Client: The target is a DUF3795 domain-containing protein from Methanomicrobiales: MTHLSPLLIAPCGINCGLCIAYLREKNRCPGCRTEDAGSLNAYCARCRLRQCEDRTGEYCYECAGYPCTRLKRLDKRYAKYRTSVLENLREIRERGVAEFVEQEKVRWTCPECGNILSMHRDRCLHCGRTW

The starting nanobody, numbered sequentially along its chain, is: EVQLLESGGGEVQPGGSLRLSCAASGFTFSDYQMSWYRQAPGKQREWVSVIARSGRTIYAESVKGRFTISRDNAKNTLYLQMSSLRAEDTAVYYCVRLSPKPGGYPTSTDWYWGQGTLVTVKP

Predicted structure:
Amino acid sequence: MTHLSPLLIAPCGINCGLCIAYLREKNRCPGCRTEDAGSLNAYCARCRLRQCEDRTGEYCYECAGYPCTRLKRLDKRYAKYRTSVLENLREIRERGVAEFVEQEKVRWTCPECGNILSMHRDRCLHCGRTW
Amino acid sequence: EVQLLESGGGEVQPGGSLRLSCAASGFTFSDYQMSWYRQAPGKQREWVSVIARSGRTIYAESVKGRFTISRDNAKNTLYLQMSSLRAEDTAVYYCVRLSPKPGGYPTSTDWYWGQGTLVTVKP
Repeated sequence: MTHLSPLLIAPCGINCGLCIAYLREKNRCPGCRTEDAGSLNAYCARCRLRQCEDRTGEYCYECAGYPCTRLKRLDKRYAKYRTSVLENLREIRERGVAEFVEQEKVRWTCPECGNILSMHRDRCLHCGRTW
Repeated sequence: EVQLLESGGGEVQPGGSLRLSCAASGFTFSDYQMSWYRQAPGKQREWVSVIARSGRTIYAESVKGRFTISRDNAKNTLYLQMSSLRAEDTAVYYCVRLSPKPGGYPTSTDWYWGQGTLVTVKP
């Protein structure tokens, strides 16, 4: 199944279900919550936010230092992908991850053909329309 | 000026049906994906359904199989056919014009919201 899932939402608020590494046909990433860290790309395997010891729960907002400098830098870096991890975490905290995932379907539906998009691509993988 | 005017709300018994309409003006309707959202009393707005420019439809899990979104580009009108209604479907339903580009957040000024139409499913 290629459906968006709560299990694909990283502790930092990144939606791994929209990552090209998850969506591609070969060497597919299982999402950063995998128990098999060896299956992740080097960047994700070494990710300080994924490996953070200060988080006491499922998401970064469950940390006394939230929002930390690393998270703020990630938020700024992902703006070019139309993604705010801080906004995602706020939504998850307020409405729950299941409802957040439902809303992600709206945000990431190709306006032309209605198929799921990757946040890392400027074109739809299905119809080729550039956005 | 963008206008979205919802109609068709009302009271209905559990298991009943309603059809909502949204008359759009002030923009080229066929250029936009369109959506329905709803807000139950005391709750946050939640997504119901979206229809792409191609006519492809996507539904929230809570309404899949019971609701049908459709559009008539010649009439600049968006529809929501609701059936098998339940008490938890009680909400104000909003017609929404989404941003022309994907990835926008619901709080964006690129999203335009109608005034809403109330649907009440009696217990």

Consultant: All the structures and effects on binding here are computed estimates, and none has been measured in an experiment.

Client: Is the binder's P102->Y variant expected to bind less well than the starting design?

Consultant: Yes, much weaker binding is predicted. In the binder's CDR3 loop, P102 nestles against the target's P111, L117 and W131, while its backbone hydrogen-bonds to the target's R82. With tyrosine, the binder cannot be placed reliably. This nonpolar patch probably suits a compact, rigid ring better than a bulky one.

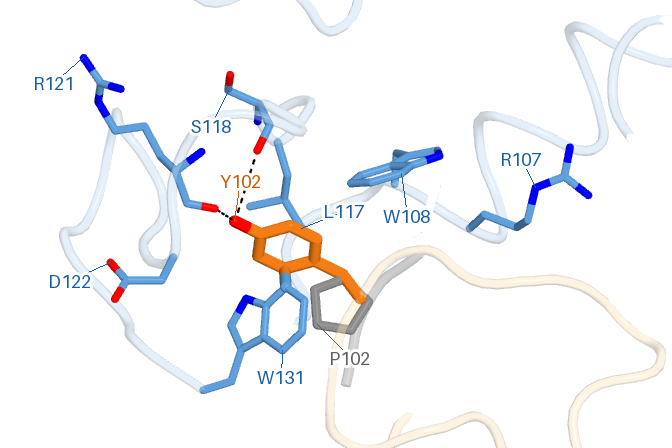
Binder change P102->Y near target residues including R107, L117 and W131, with the old side chain gray, the new one orange and the target's residues blue. Only one of the repeated predictions is pictured each time, with dashes for its possible hydrogen bonds; the discussion ignores those that don't recur across predictions.

Client: What does S54->I + G103->S do to binding?

Consultant: It weakens predicted binding. In CDR2, isoleucine keeps the backbone pairing with the target's E112 and rests against E112 and C113, but lacks serine's additional hydrogen bond. In CDR3, G103's backbone bonds to the target's R107 give way to a glancing contact. Added nonpolar contact seems a poor trade for these bonds, though neither change can be blamed alone.

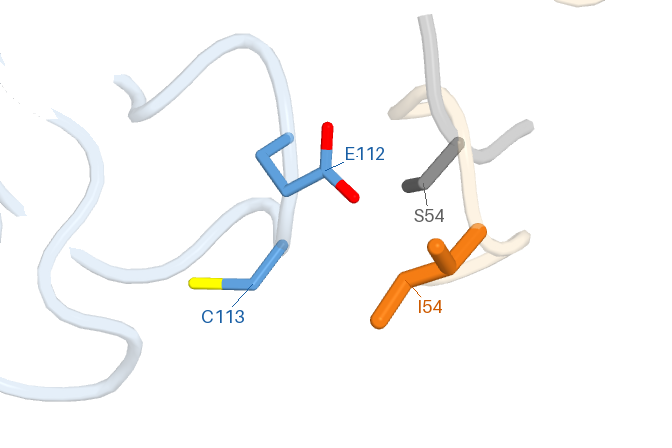
Binder change S54->I beside the target's E112 and C113.

Client: Is the R56->N variant a stronger or weaker binder than the current lead?

Consultant: Stronger, by prediction. In CDR2, R56 lies along the target's C113 and G114, hydrogen-bonding to the G114 backbone and to N115. Asparagine touches just C113 and bonds to its backbone. A short, neutral amide may fit this target loop with less loss of freedom than a long arginine. This variant becomes the current lead.

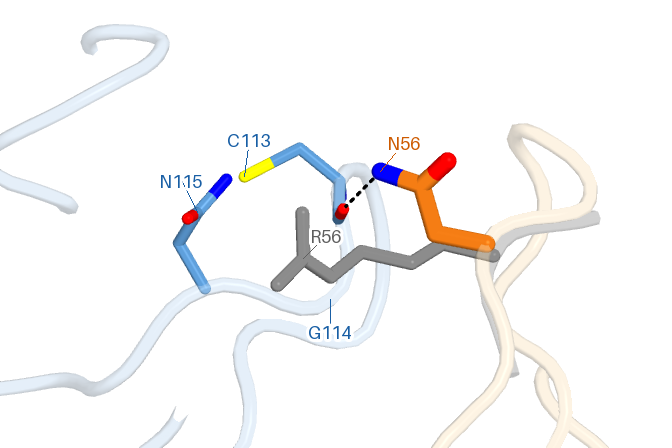
Binder change R56->N with the target's C113, G114 and N115.

Client: Suppose someone swaps in Q33->V + L98->K. Would that be an upgrade for binding?

Consultant: No, a large predicted downgrade. Valine in CDR1 touches the target's P111, as glutamine does. Lysine in CDR3 keeps leucine's contact with the target's V106 but also reaches its R107, possibly bringing positive charges too close. Although CDR3 gains other contacts, the binder's framework residue E61 loses its links to the target's E102 and K105. The two changes' effects cannot be separated.

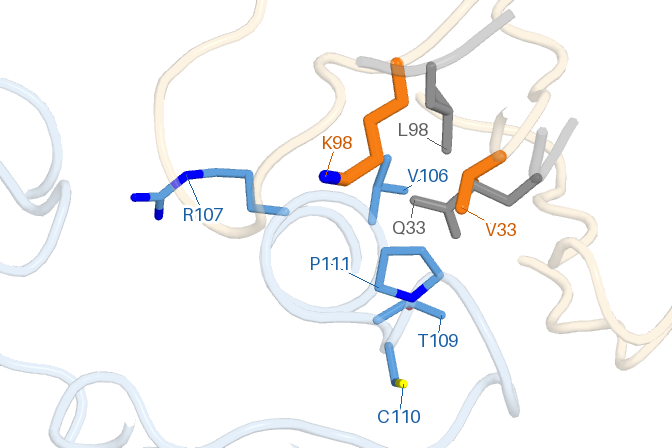
Binder changes Q33->V + L98->K near the target's V106, R107, T109 and P111.

Client: Classify the effect of Q33->S + G103->D on affinity: enhancing, neutral, or detrimental?

Consultant: Strongly detrimental in the predictions. In the current lead, Q33 meets the target's P111 and G103 bonds through its backbone to the target's R107. The variant has no dependable bound arrangement, so its contacts are unknown. CDR3 may need glycine's flexibility here, but serine could share the blame.

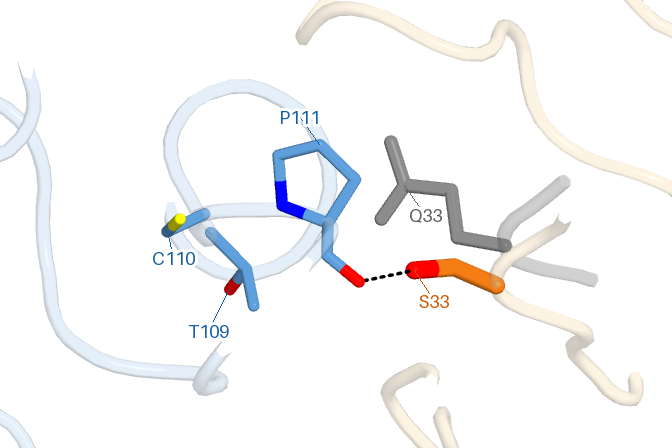
Binder change Q33->S near the target's T109, C110 and P111.

Client: I need a short answer for my report: what is the expected effect of P100->F on binding?

Consultant: It is expected to diminish binding. This CDR3 proline only grazes the target's P111 and W131, and phenylalanine similarly skims P111 and R129. The binder's K101 gains contact with the target's W131, but the binder's E61 loses its hydrogen bond and salt bridge. Proline may matter more for shaping the loop than for touching the target.

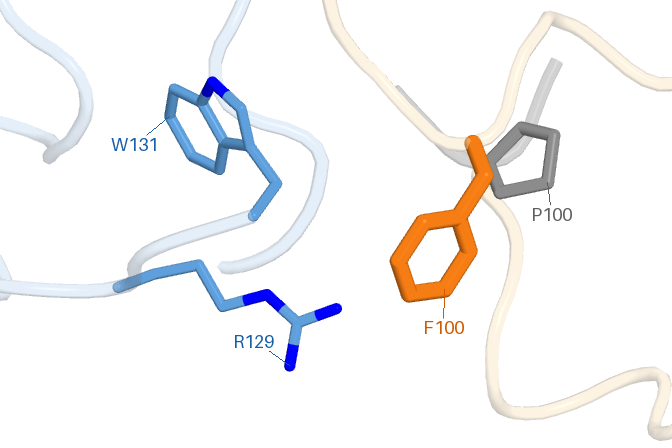
Binder change P100->F near the target's R129 and W131.

Client: Would A52->Y + P102->Y be expected to bind less well than the current lead?

Consultant: Yes, far weaker binding is expected. The small A52 in CDR2 sits against the target's C113, and the binder's P102 occupies the nonpolar patch. With both replaced, no trustworthy complex emerges. P102->Y alone is already predicted to be very damaging, so this says little about tyrosine at binder position 52.

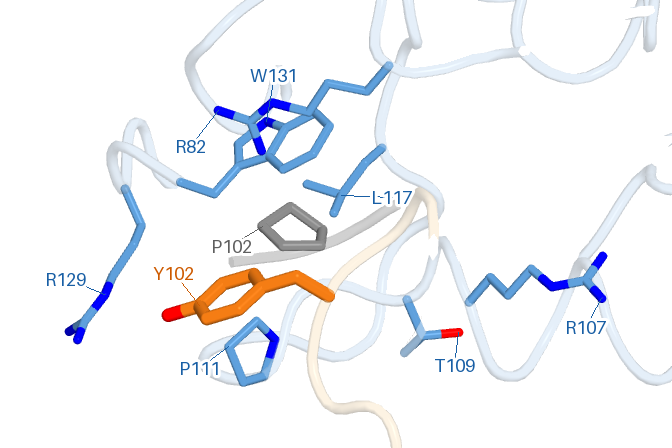
Binder change P102->Y among target residues including R82, P111, L117 and W131.

Client: What does N56->D do to binding?

Consultant: It weakens modelled binding. The binder's N56 touches the target's C113 and bonds to its backbone, whereas aspartate makes no lasting contact. The binder also shifts, gaining some contacts but losing others, including its A52 against the target's C113. Since the side chains are similar in size, the likely cause is the added negative charge or the missing amide hydrogen-bond donor.

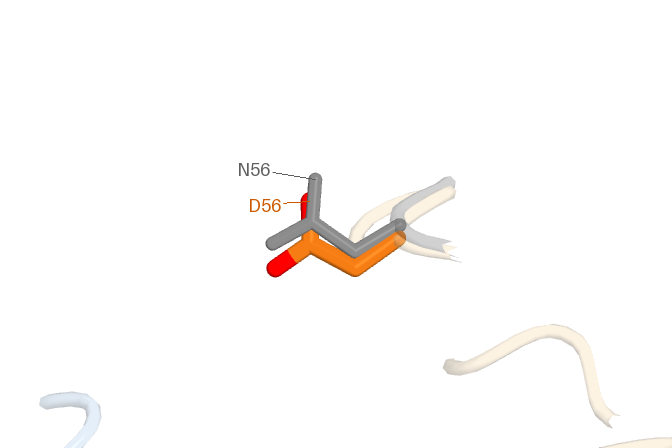
Binder change N56->D, with the old binder laid onto the new pose and no target residue close enough to draw.

Client: Is P102->L + G103->E a stronger or weaker binder than the current lead?

Consultant: Much weaker, according to the predictions. The original CDR3 pair combines a fit against the target's nonpolar patch with backbone bonds to its R107. The variant's placement is too uncertain to describe contacts. Leucine is still nonpolar, but I suspect proline and glycine together set a turn that the replacements cannot reproduce.

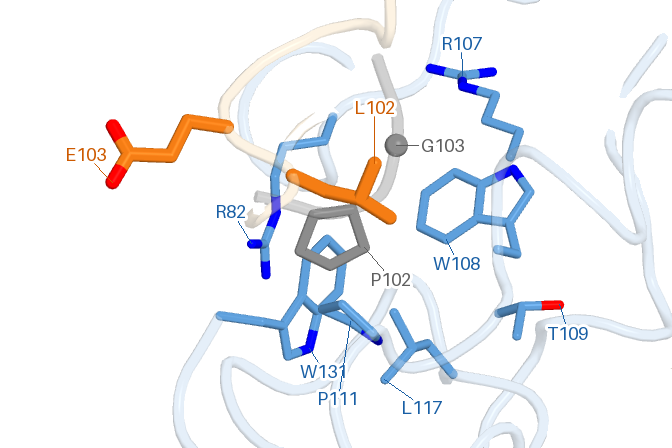
Binder changes P102->L + G103->E near target residues including R107, P111, L117 and W131.

Client: Suppose someone swaps in R53->Y + G104->W. Would that be an upgrade?

Consultant: No, a steep computed downgrade. R53 in CDR2 pairs backbones with the target's P111 and forms a salt bridge with its E112, while G104 in CDR3 bonds through its backbone to the target's R107. The variant finds no convincing position on the target. Tyrosine cannot supply that salt bridge and tryptophan may crowd CDR3, so either could be responsible.

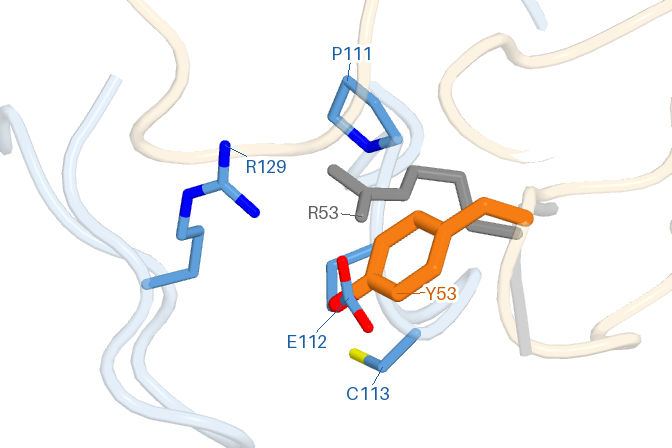
Binder change R53->Y, with the variant laid onto the earlier design's pose, near the target's P111, E112, C113 and R129.

Client: How would you classify Q33->R: enhancing, neutral, or detrimental?

Consultant: Neutral for predicted affinity. Arginine keeps the contact with the target's P111 and adds hydrogen bonds to the target's T109 side chain and V106 and T109 backbones. The cost of confining a long, charged side chain away from water may cancel those gains. The current lead still carries only R56->N.

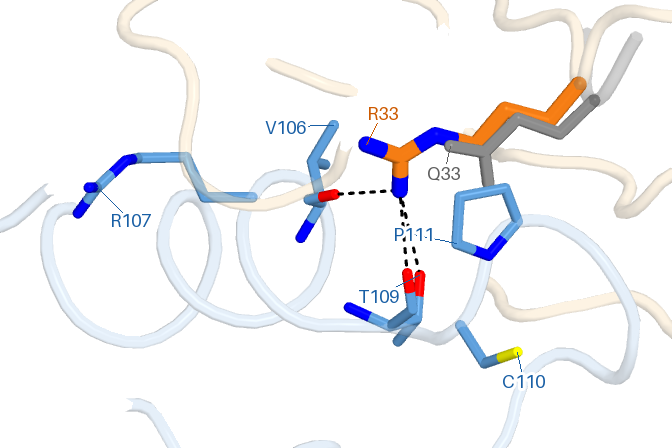
Binder change Q33->R near target residues including V106, T109 and P111.

Client: Briefly, for my report, what is the expected effect of S54->P?

Consultant: It is expected to reduce binding. The binder's S54 hydrogen-bonds to the backbone of the target's E112, while proline merely leans on that residue. Neighbouring binder residues A52 and R53 also lose some contact. Proline has neither a backbone NH nor a hydroxyl, which plausibly makes it a poor partner for this exposed target backbone.

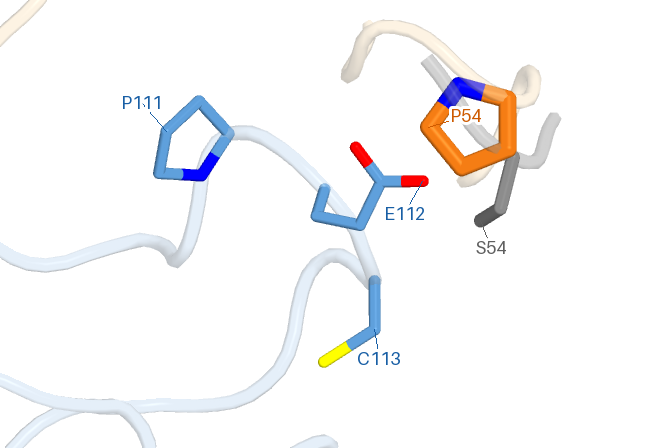
Binder change S54->P beside the target's P111, E112 and C113.

Client: Is Y105->Q predicted to bind less well than the current lead?

Consultant: No, better binding is predicted. In CDR3, Y105 lies against the target's E87 and R107 and hydrogen-bonds to its N88, R107 and S84 backbone. Glutamine retains only a bond to R107, and some other CDR3 contacts disappear too. The contacts do not explain the improvement. Y105->Q joins R56->N in the current lead.

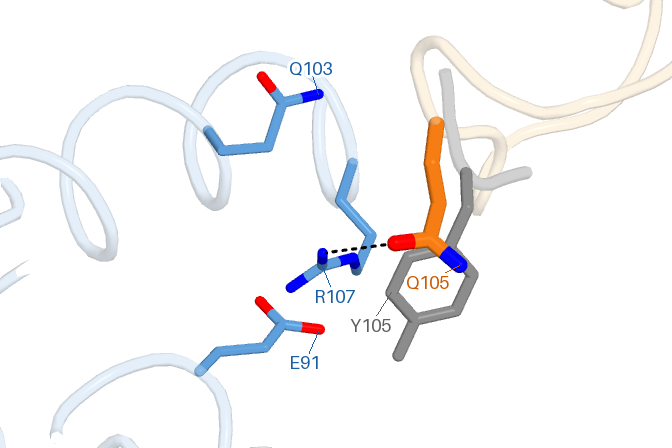
Binder change Y105->Q, with the old binder laid onto the new pose, near the target's E91, Q103 and R107.

Client: What does Q33->M + Q105->R do to binding?

Consultant: It strengthens predicted binding. Methionine, flexible and nonpolar, touches the target's T109 as well as P111. Arginine gives up glutamine's hydrogen bond to the target's R107 and forms a salt bridge with its E91, despite lying against the similarly charged R107. The binder's S54 also gains a bond to the target's C113 backbone. Either change could drive the gain, and both enter the current lead.

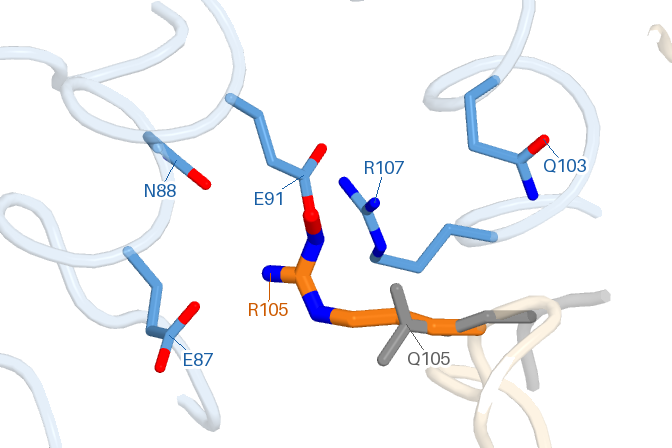
Binder change Q105->R among target residues including N88, E91 and R107.

Client: Is R53->Q + G103->T a stronger or weaker binder than the current lead?

Consultant: Far weaker, as modelled. Glutamine preserves the backbone pairing with the target's P111 but loses the salt bridge to its E112. Threonine touches the target's R82 and W108 in place of glycine's backbone pairing with R107. Both changes remove a polar link, and either loss might account for the decline.

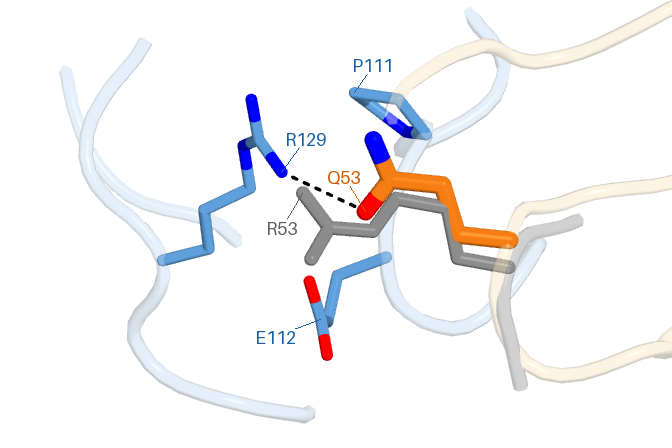
Binder change R53->Q near the target's P111, E112 and R129.

Client: Suppose someone swaps in S99->P. Would that be an upgrade?

Consultant: No, the prediction is more of a wash. Neither residue at this CDR3 position keeps hold of the target. The binder's G103 and R105 gain hydrogen bonds to the target's R107 and N88, respectively, without a clear benefit. The loop appears to tolerate proline here, but the change is not carried forward.

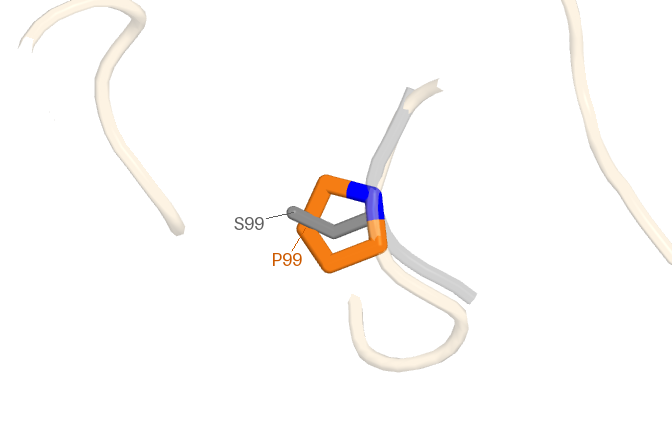
Binder change S99->P, with no target residue near enough to draw.

Client: Classify M33->L + W111->N: enhancing, neutral, or detrimental?

Consultant: Highly detrimental to computed affinity. Leucine meets the target's T109 and P111 just as methionine does. The binder's W111, in CDR3, only brushes the target's Q103 and V106, and asparagine has no consistent contact. The binder's S54 loses its bond to the target's C113, while other contacts appear. These differences hardly explain so large a drop; tryptophan might support the loop's shape, or branched leucine might fit less well.

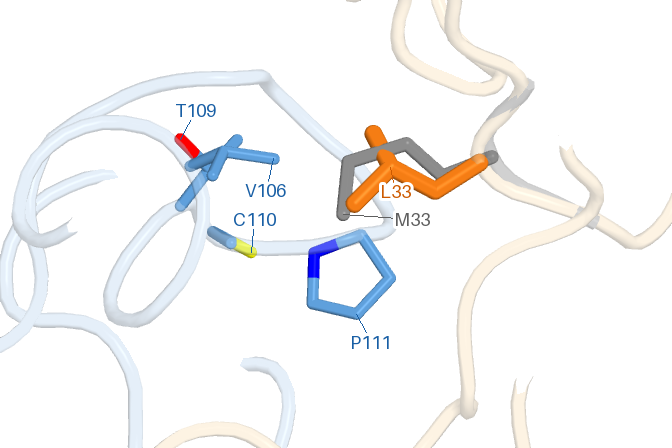
Binder change M33->L near the target's V106, T109, C110 and P111.

Client: In short, what is the expected effect of P102->E on binding?

Consultant: It is expected to diminish binding greatly. The binder's proline fits against the target's P111, L117 and W131, whereas glutamate only just reaches W131. A charged group probably suits this nonpolar patch poorly. Since uncharged tyrosine also fares badly, proline's shape seems to matter as well.

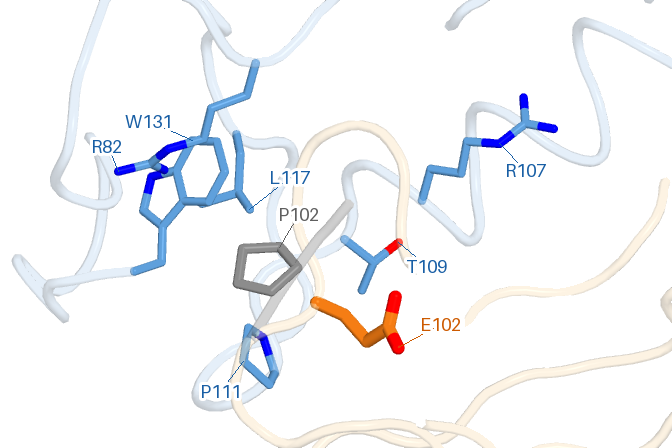
Binder change P102->E near target residues including P111, L117 and W131.

Client: Which design comes out best overall?

Consultant: The one carrying Q33->M + R56->N + Y105->R relative to the start. It is predicted to bind far better than the starting design, and its interface is modelled with confidence.

Its sequence is: EVQLLESGGGEVQPGGSLRLSCAASGFTFSDYMMSWYRQAPGKQREWVSVIARSGNTIYAESVKGRFTISRDNAKNTLYLQMSSLRAEDTAVYYCVRLSPKPGGRPTSTDWYWGQGTLVTVKP

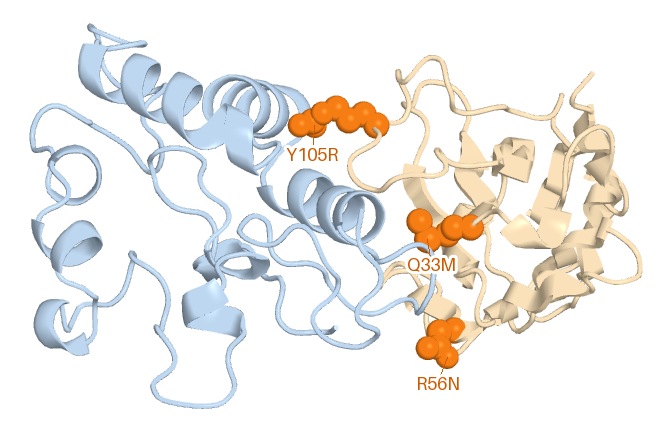
The whole final complex, with the target pale blue, the binder pale orange and the side chains that differ from the start as orange spheres.

Client: What does this target want from a binder?

Consultant: The predictions favor a CDR2 that follows the target's backbone from P111 to C113. On the binder, that means a positive R53 for the target's E112, a small hydrogen-bonding S54 and a short, neutral amide at 56. In CDR3, they favor proline at 102 against the target's P111, L117 and W131, followed by glycine pairing with the backbone of its R107. They also favor the combination of a flexible, nonpolar M33 over the target's T109 and P111 with a long, positive R105 reaching its E91. The binder's framework contributes W47 and E61 against the target helix bearing E102 and K105, though no variant tests them.

The predictions argue against replacing the binder's P102, and against phenylalanine at 100, proline at 54 or aspartate at 56. Replacing its R53, L98, G103, G104 or W111 also looks risky, although that evidence comes only from paired changes. Overall, they seem to favor preserved loop shapes and well-matched side chains, and extra contacts alone do not reliably improve predicted binding.